Student: How can a binder cover exposed hydrophobic side chains while also satisfying polar groups and an acidic loop? That is the problem posed by this core-binding (CB) domain-containing protein from Pseudomonadota.

The target is: MTLQHITQMFLQHCRYGKKLSEKTLAAYTIDLNDFLACLGSERALITCDRDAIRQFLTYLQDVKQLKASSIKRRVACVKAMFRWLEVEELADNPFHKMSIAIKTPHLLPKSLCAGSAET

The starting minibinder is: NEELIELLKEMQEAAIKEFEELRKEYGKKAKENGGDVEEVIYYIDKAEIKVLKVFRRAIRKAKEELAQ

Structure prediction before any mutation:
Amino acid sequence: MTLQHITQMFLQHCRYGKKLSEKTLAAYTIDLNDFLACLGSERALITCDRDAIRQFLTYLQDVKQLKASSIKRRVACVKAMFRWLEVEELADNPFHKMSIAIKTPHLLPKSLCAGSAET
Amino acid sequence: NEELIELLKEMQEAAIKEFEELRKEYGKKAKENGGDVEEVIYYIDKAEIKVLKVFRRAIRKAKEELAQ
Repeated sequence: MTLQHITQMFLQHCRYGKKLSEKTLAAYTIDLNDFLACLGSERALITCDRDAIRQFLTYLQDVKQLKASSIKRRVACVKAMFRWLEVEELADNPFHKMSIAIKTPHLLPKSLCAGSAET
Repeated sequence: NEELIELLKEMQEAAIKEFEELRKEYGKKAKENGGDVEEVIYYIDKAEIKVLKVFRRAIRKAKEELAQ
């Protein structure tokens, strides 16, 4: 099961299950396209662990150079997808025990986040 | 039982391919009948999720038995 397949299923869930507006779906499509561009659309879902999420955060910061609010929106969308995957029992949720990196992406140096300091 | 785990993974991938064919077939039928193609795909997605959950549970149980 690829990330491309899962993101398409999540968008259909958002449209028909959660009944989100077209404006919200368009925003989620942008956010998920950035996720696919970073990690690869053909990437196996089972390989999306905490390191993959850290790679995504680094990509948004260093490659896309997005503002904090834009990073938070992309992360919130991907986090909502993994909550849904966890509820559907299709994947473990890699965001568990990542609260420091997600809550303060611009308050900590990207190379010196709390997780890195503990090694 | 590593062979069982690999067989279950192969069957799960085969099921994904069958659901892709169902989406093509019933998406086409919905379009021909003036129906909502995206809504039909959504219901096929829900069916796929249920089947994939069964395989994921079986794989997890097989891995737990191997670890004991």

Tutor: All the structures and binding changes here come from computed assessments of predicted interfaces, with nothing measured. Each round mutates the binder, building on the running best.

Student: Round one is E38→I + D45→E, in helix 2. E38 hydrogen-bonds to target Q12 and rests on target Y16, while D45 meets target M9.

Tutor: The pair is predicted to weaken binding. No reliable pose emerges, but isoleucine cannot make that side-chain hydrogen bond, which may matter.

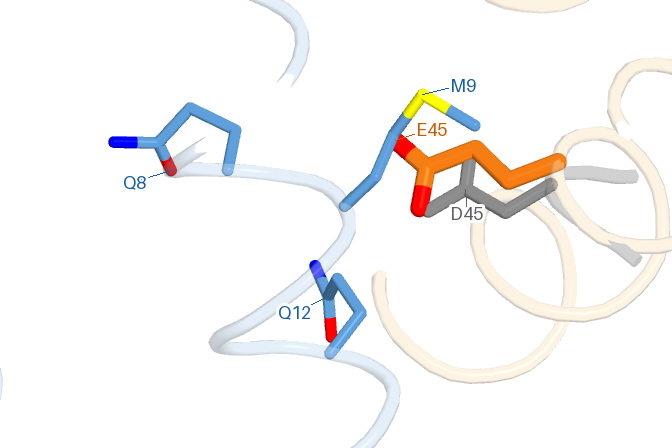
D45→E is shown near target Q8, M9 and Q12, with the old side chain gray, the new orange and target residues blue. These views use one predicted model apiece and draw its polar contacts as dashes; some don't hold up in repeat predictions, and the text doesn't count them.

Student: What about R23→Q + R56→E? R23, in helix 1, grazes target H5. R56, in helix 2, lies along target E89, L90 and A91, bonding to that loop's backbone and salt-bridging its D92.

Tutor: Binding is predicted to weaken. The pose is uncertain, though the acidic loop plausibly repels glutamate.

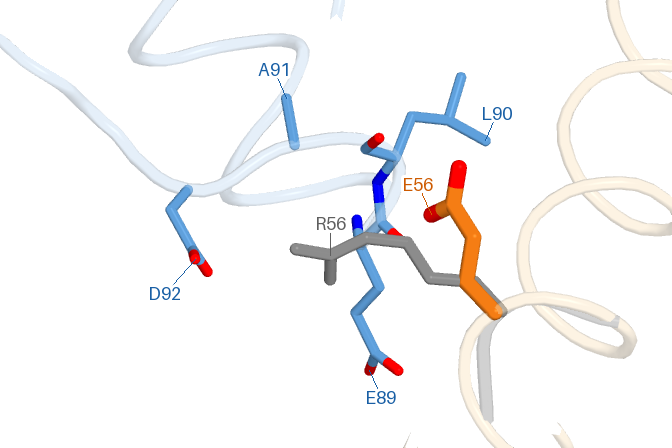
R56→E is overlaid on the earlier pose beside target E89, L90, A91 and D92.

Student: And E39→D + Y42→E? Both helix 2 residues touch target Y16, and Y42 also meets target Q12 and H13.

Tutor: They are predicted to weaken binding greatly. The binder cannot be placed reliably, so lost aromatic packing is only a possible cause.

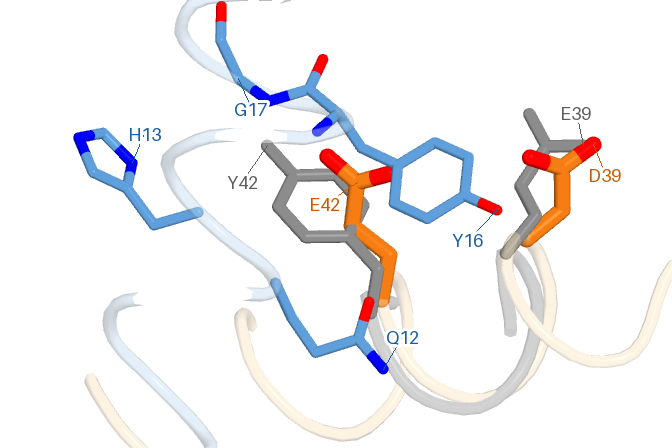
Y42→E + E39→D is overlaid on the earlier pose near target Q12, H13, Y16 and G17.

Student: Next is E48→M + L52→Y, in helix 2. E48 hydrogen-bonds to target H5, and L52 sits against target M1 and L90.

Tutor: This is predicted to weaken binding, with no trustworthy pose. Either the missing polar group or the added bulk could be responsible.

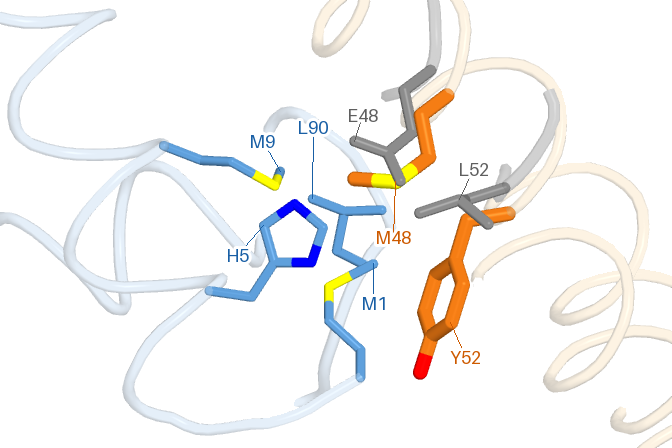
L52→Y + E48→M appears with target M1, H5, M9 and L90.

Student: How about K53→R + R60→K, further along that helix? K53 leans on target E89, and R60 skims target D92.

Tutor: These are predicted to strengthen binding, and both enter the running best. R53 keeps that contact and adds a salt bridge and a backbone hydrogen bond to target E88, although binder L52 slips off target L90. K60 remains peripheral, so arginine's multiple hydrogen-bond donors seem the likelier explanation.

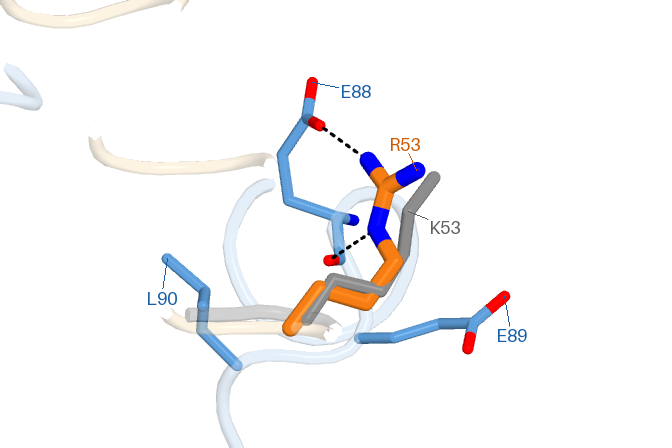
K53→R appears with target E88, E89 and L90.

Student: Then D36→Y + L52→R? D36, in the binder's loop, hydrogen-bonds to target Y16, and L52 touches target M1.

Tutor: Predicted binding weakens sharply. R52 reaches target M1 and L90, but Y36 finds no lasting partner. Binder E13 and I16 lose target M1, and binder E38 loses its bond to target Q12. A long, charged residue on a hydrophobic patch may unsettle the fit.

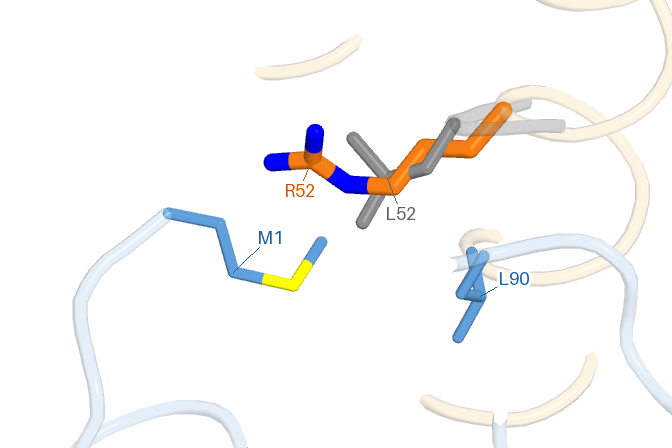
L52→R is shown beside target M1 and L90.

Student: What of E38→Q + R56→Y? E38 engages target Q12 and Y16, and R56 spans the target loop from E89 to D92.

Tutor: The combination is predicted to strengthen binding and is carried forward. Q38 keeps both contacts. Y56 gives up the backbone bonds and salt bridge, but still covers the loop and hydrogen-bonds to target D92. Binder D36 loses its bond to target Y16. Neutral polar groups apparently suit both positions, though neither mutation can be credited alone.

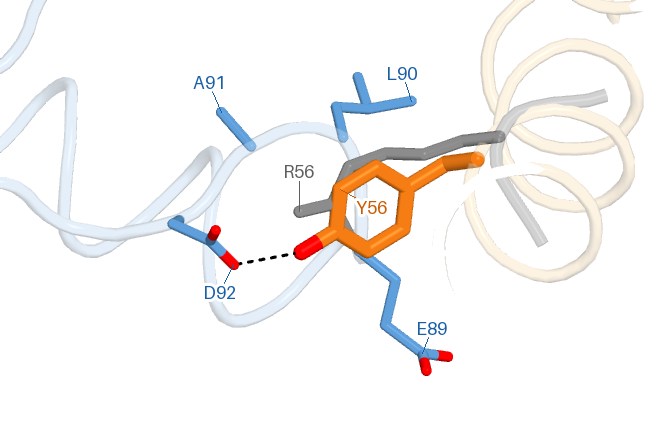
R56→Y appears with target E89, L90, A91 and D92.

Student: Round eight is K9→R + E39→L. K9, in helix 1, only brushes target I46, as E39 now does target Y16.

Tutor: Binding is predicted to strengthen, so both join the running best. R9 settles against target I46, and L39 against target Y16. Leucine suits an aromatic ring and arginine reaches further than lysine, so either could contribute.

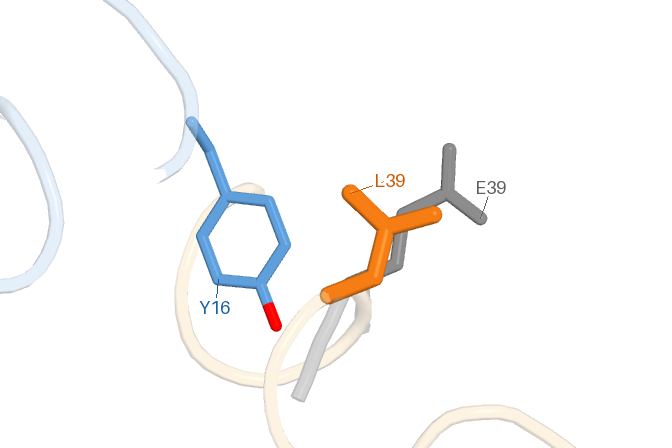
E39→L is shown beside target Y16.

Student: And M11→Q + R23→K, in helix 1? M11 has no stable target contact, and R23 grazes target H5 and M9.

Tutor: Predicted binding is about unchanged, and the running best stands. Q11 stays uninvolved and K23 skims target H5, suggesting that little is at stake, although binder R53 loses a salt bridge to target E89.

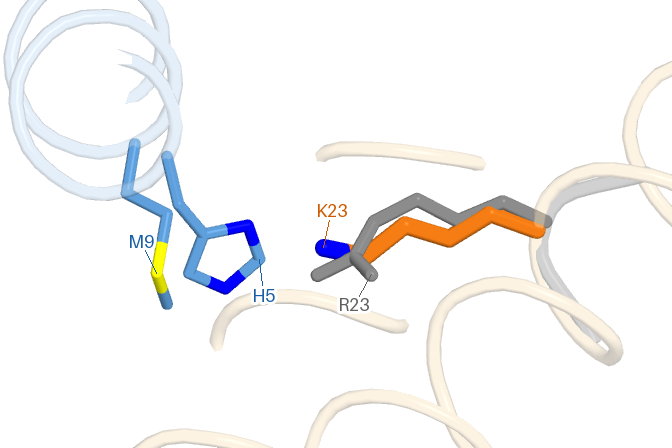
R23→K appears with target H5 and M9.

Student: What happens with E20→P + Q38→F? E20, in helix 1, lightly touches target H5. Q38 hydrogen-bonds to target Q12 and lies against target Y16.

Tutor: They are predicted to weaken binding substantially. F38 keeps target Y16 but loses target Q12, and P20 has no steady partner. Binder I16 leaves target M1 and H5, while binder Y42 gains target G17. Proline may distort the helix, and phenylalanine, like isoleucine earlier, lacks a polar tip.

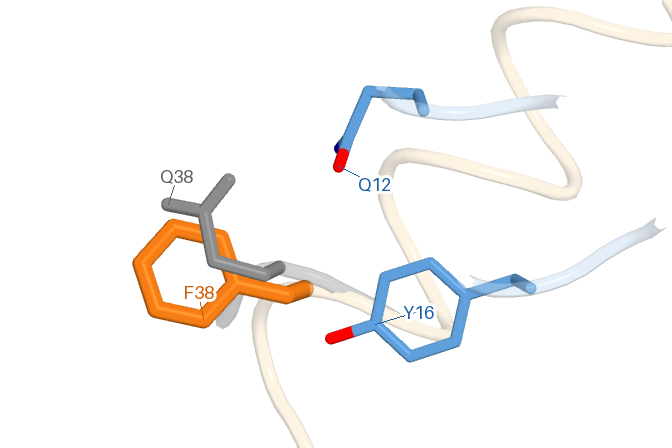
Q38→F is shown near target Q12 and Y16.

Student: Next comes A14→E + I16→V, in helix 1. A14 is off the interface, and I16 contacts target M1 and H5.

Tutor: Modelled binding holds level, so neither is kept. E14 makes no lasting contact, and V16 retains only target H5, which is apparently enough.

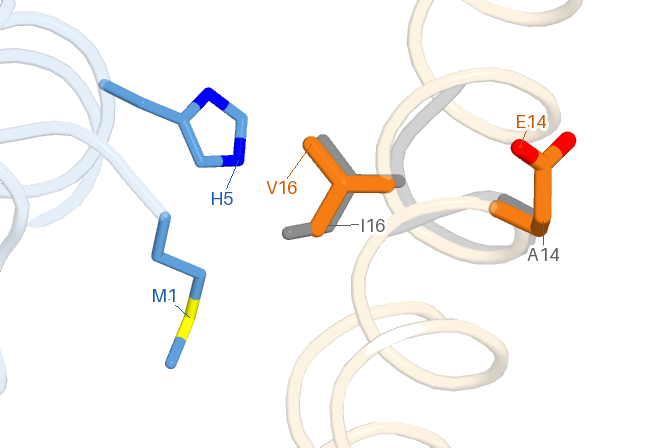
I16→V + A14→E appears with target M1 and H5.

Student: What about I16→V + K50→A? I16 has those same partners, and K50, in helix 2, has none.

Tutor: Little change in binding is predicted, leaving the running best in place. V16 again keeps target H5 and A50 stays clear, supporting tolerance for the smaller hydrophobic residue.

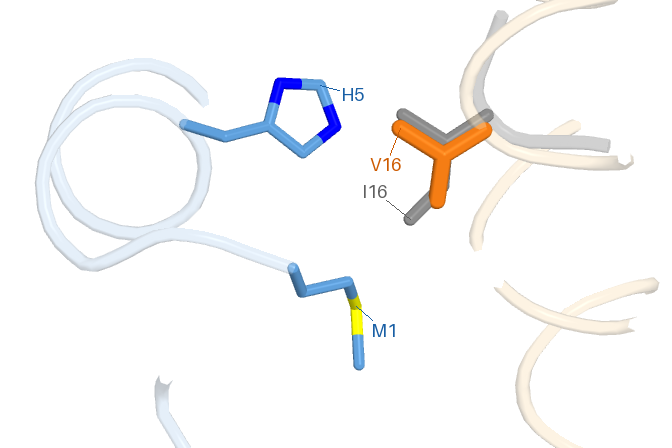
I16→V is shown beside target M1 and H5.

Student: And R23→A + R57→E? R23 brushes target H5 and M9, while R57, in helix 2, salt-bridges target E89.

Tutor: This is predicted to weaken binding greatly. A23 loses touch, and E57 puts a negative charge beside target E89, making repulsion a likely cause. New contacts form at target Q12 and Y16, but binder R9 leaves target I46 and binder Q38 loses a backbone hydrogen bond.

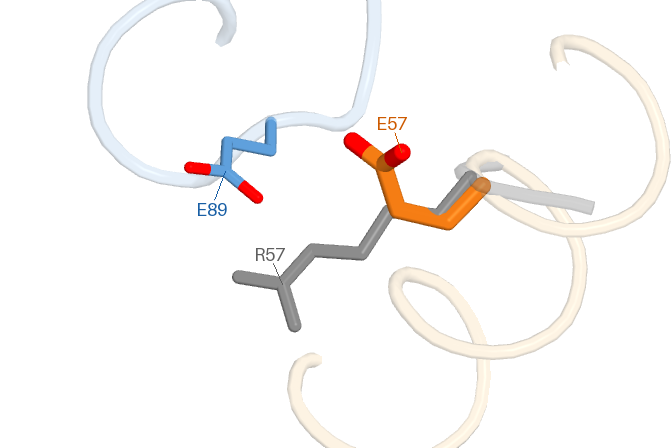
R57→E is shown beside target E89.

Student: How does E13→S + I41→Y fare? E13, in helix 1, hydrogen-bonds to the backbone of target M1, and I41, in helix 2, grazes target Q12.

Tutor: Expected binding stays much the same, and neither is adopted. S13 and Y41 merely brush those respective partners, so that hydrogen bond looks dispensable.

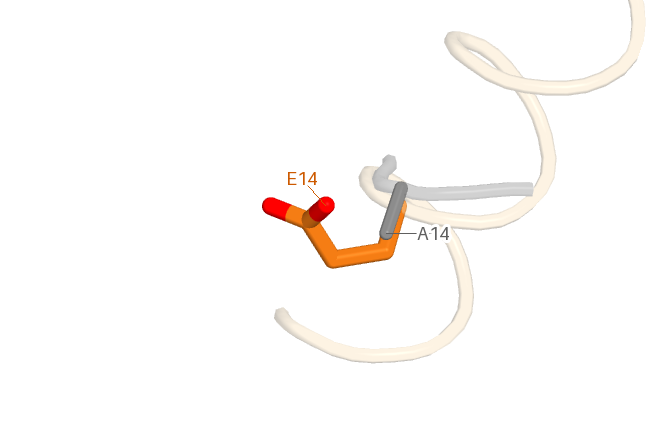
A14→E is shown with no target residue close enough to draw.

Student: Before moving on, what about round fourteen, A14→E + E21→A? Neither helix 1 residue steadily touches the target.

Tutor: Predicted binding is essentially unchanged, and the running best stands. E14 and A21 also stay off the interface, which probably explains it, although binder R53 loses its salt bridge to target E89. That round precedes E13→S + I41→Y, and both start from the same design.

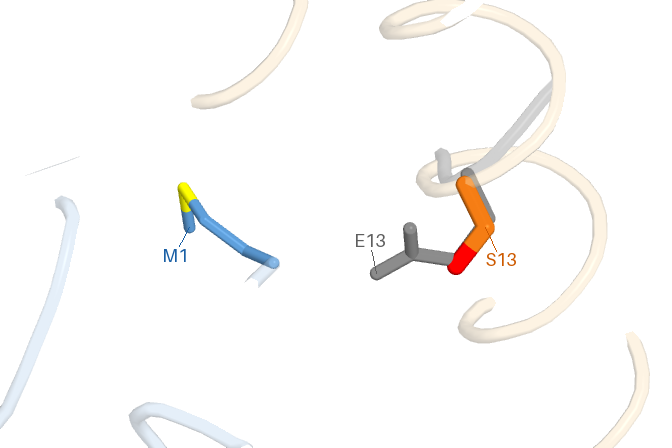
E13→S is shown beside target M1.

Student: What about L39→D + Y42→K? Both rest on target Y16, and Y42 also on target Q12.

Tutor: Binding is predicted to weaken markedly. D39 disengages and K42 keeps only target Y16. Binder Q38 gains a hydrogen bond there, but other contacts with target M9, Q12 and E89 disappear. As in round three, charged replacements seem to cover this aromatic patch poorly.

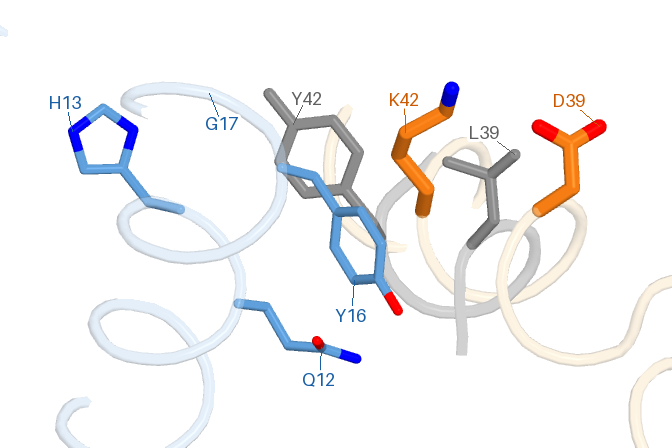
Y42→K + L39→D appears with target Q12, H13, Y16 and G17.

Student: And L52→F + R57→Q? L52 sits against target M1 and L90, and R57 pairs with target E89.

Tutor: Together they are predicted to weaken binding severely. F52 keeps only target M1, and Q57 replaces the salt bridge with a hydrogen bond. Binder R53 also loses its bridge to target E89. Extra bulk, lost charge or both may be responsible.

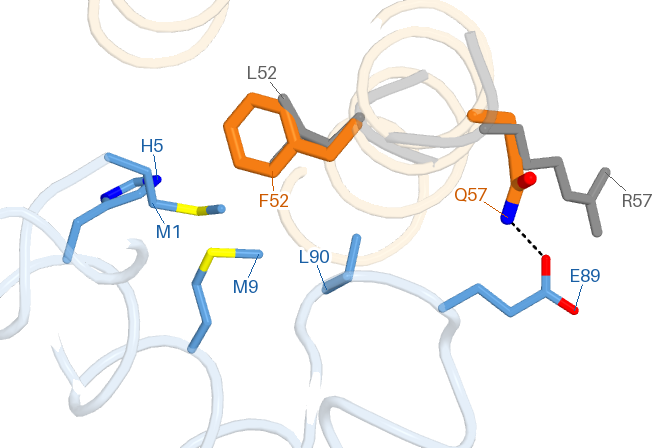
L52→F + R57→Q appears with target M1, H5, M9, E89 and L90.

Student: Which design is best overall?

Tutor: The one from round eight, carrying K9→R + E38→Q + E39→L + K53→R + R56→Y + R60→K. It is predicted to bind far more strongly than the start, with a confidently modelled interface.

Its sequence is: NEELIELLREMQEAAIKEFEELRKEYGKKAKENGGDVQLVIYYIDKAEIKVLRVFYRAIKKAKEELAQ

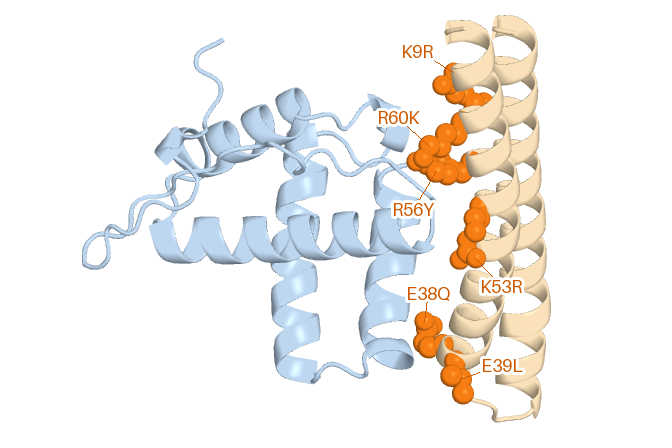
The final complex shows the target in pale blue and the binder in pale orange, with mutated side chains as orange spheres.

Student: So what does this target want?

Tutor: The predictions favor an interface carried by helix 2, though paired mutations leave individual credit uncertain. Around target Q12 and Y16, they favor a hydrogen-bonding Q38, a hydrophobic L39 and an aromatic Y42. Aliphatic I49 and L52 cover the patch around target L90. Positive R53 and R57 complement target E88 and E89, while Y56 lies along the loop and R9 reaches target I46 from helix 1. The predictions argue against acids at binder positions 56 and 57, nonpolar residues at 38, aspartate at 39, charge at 42, larger side chains at 52 and proline within helix 1.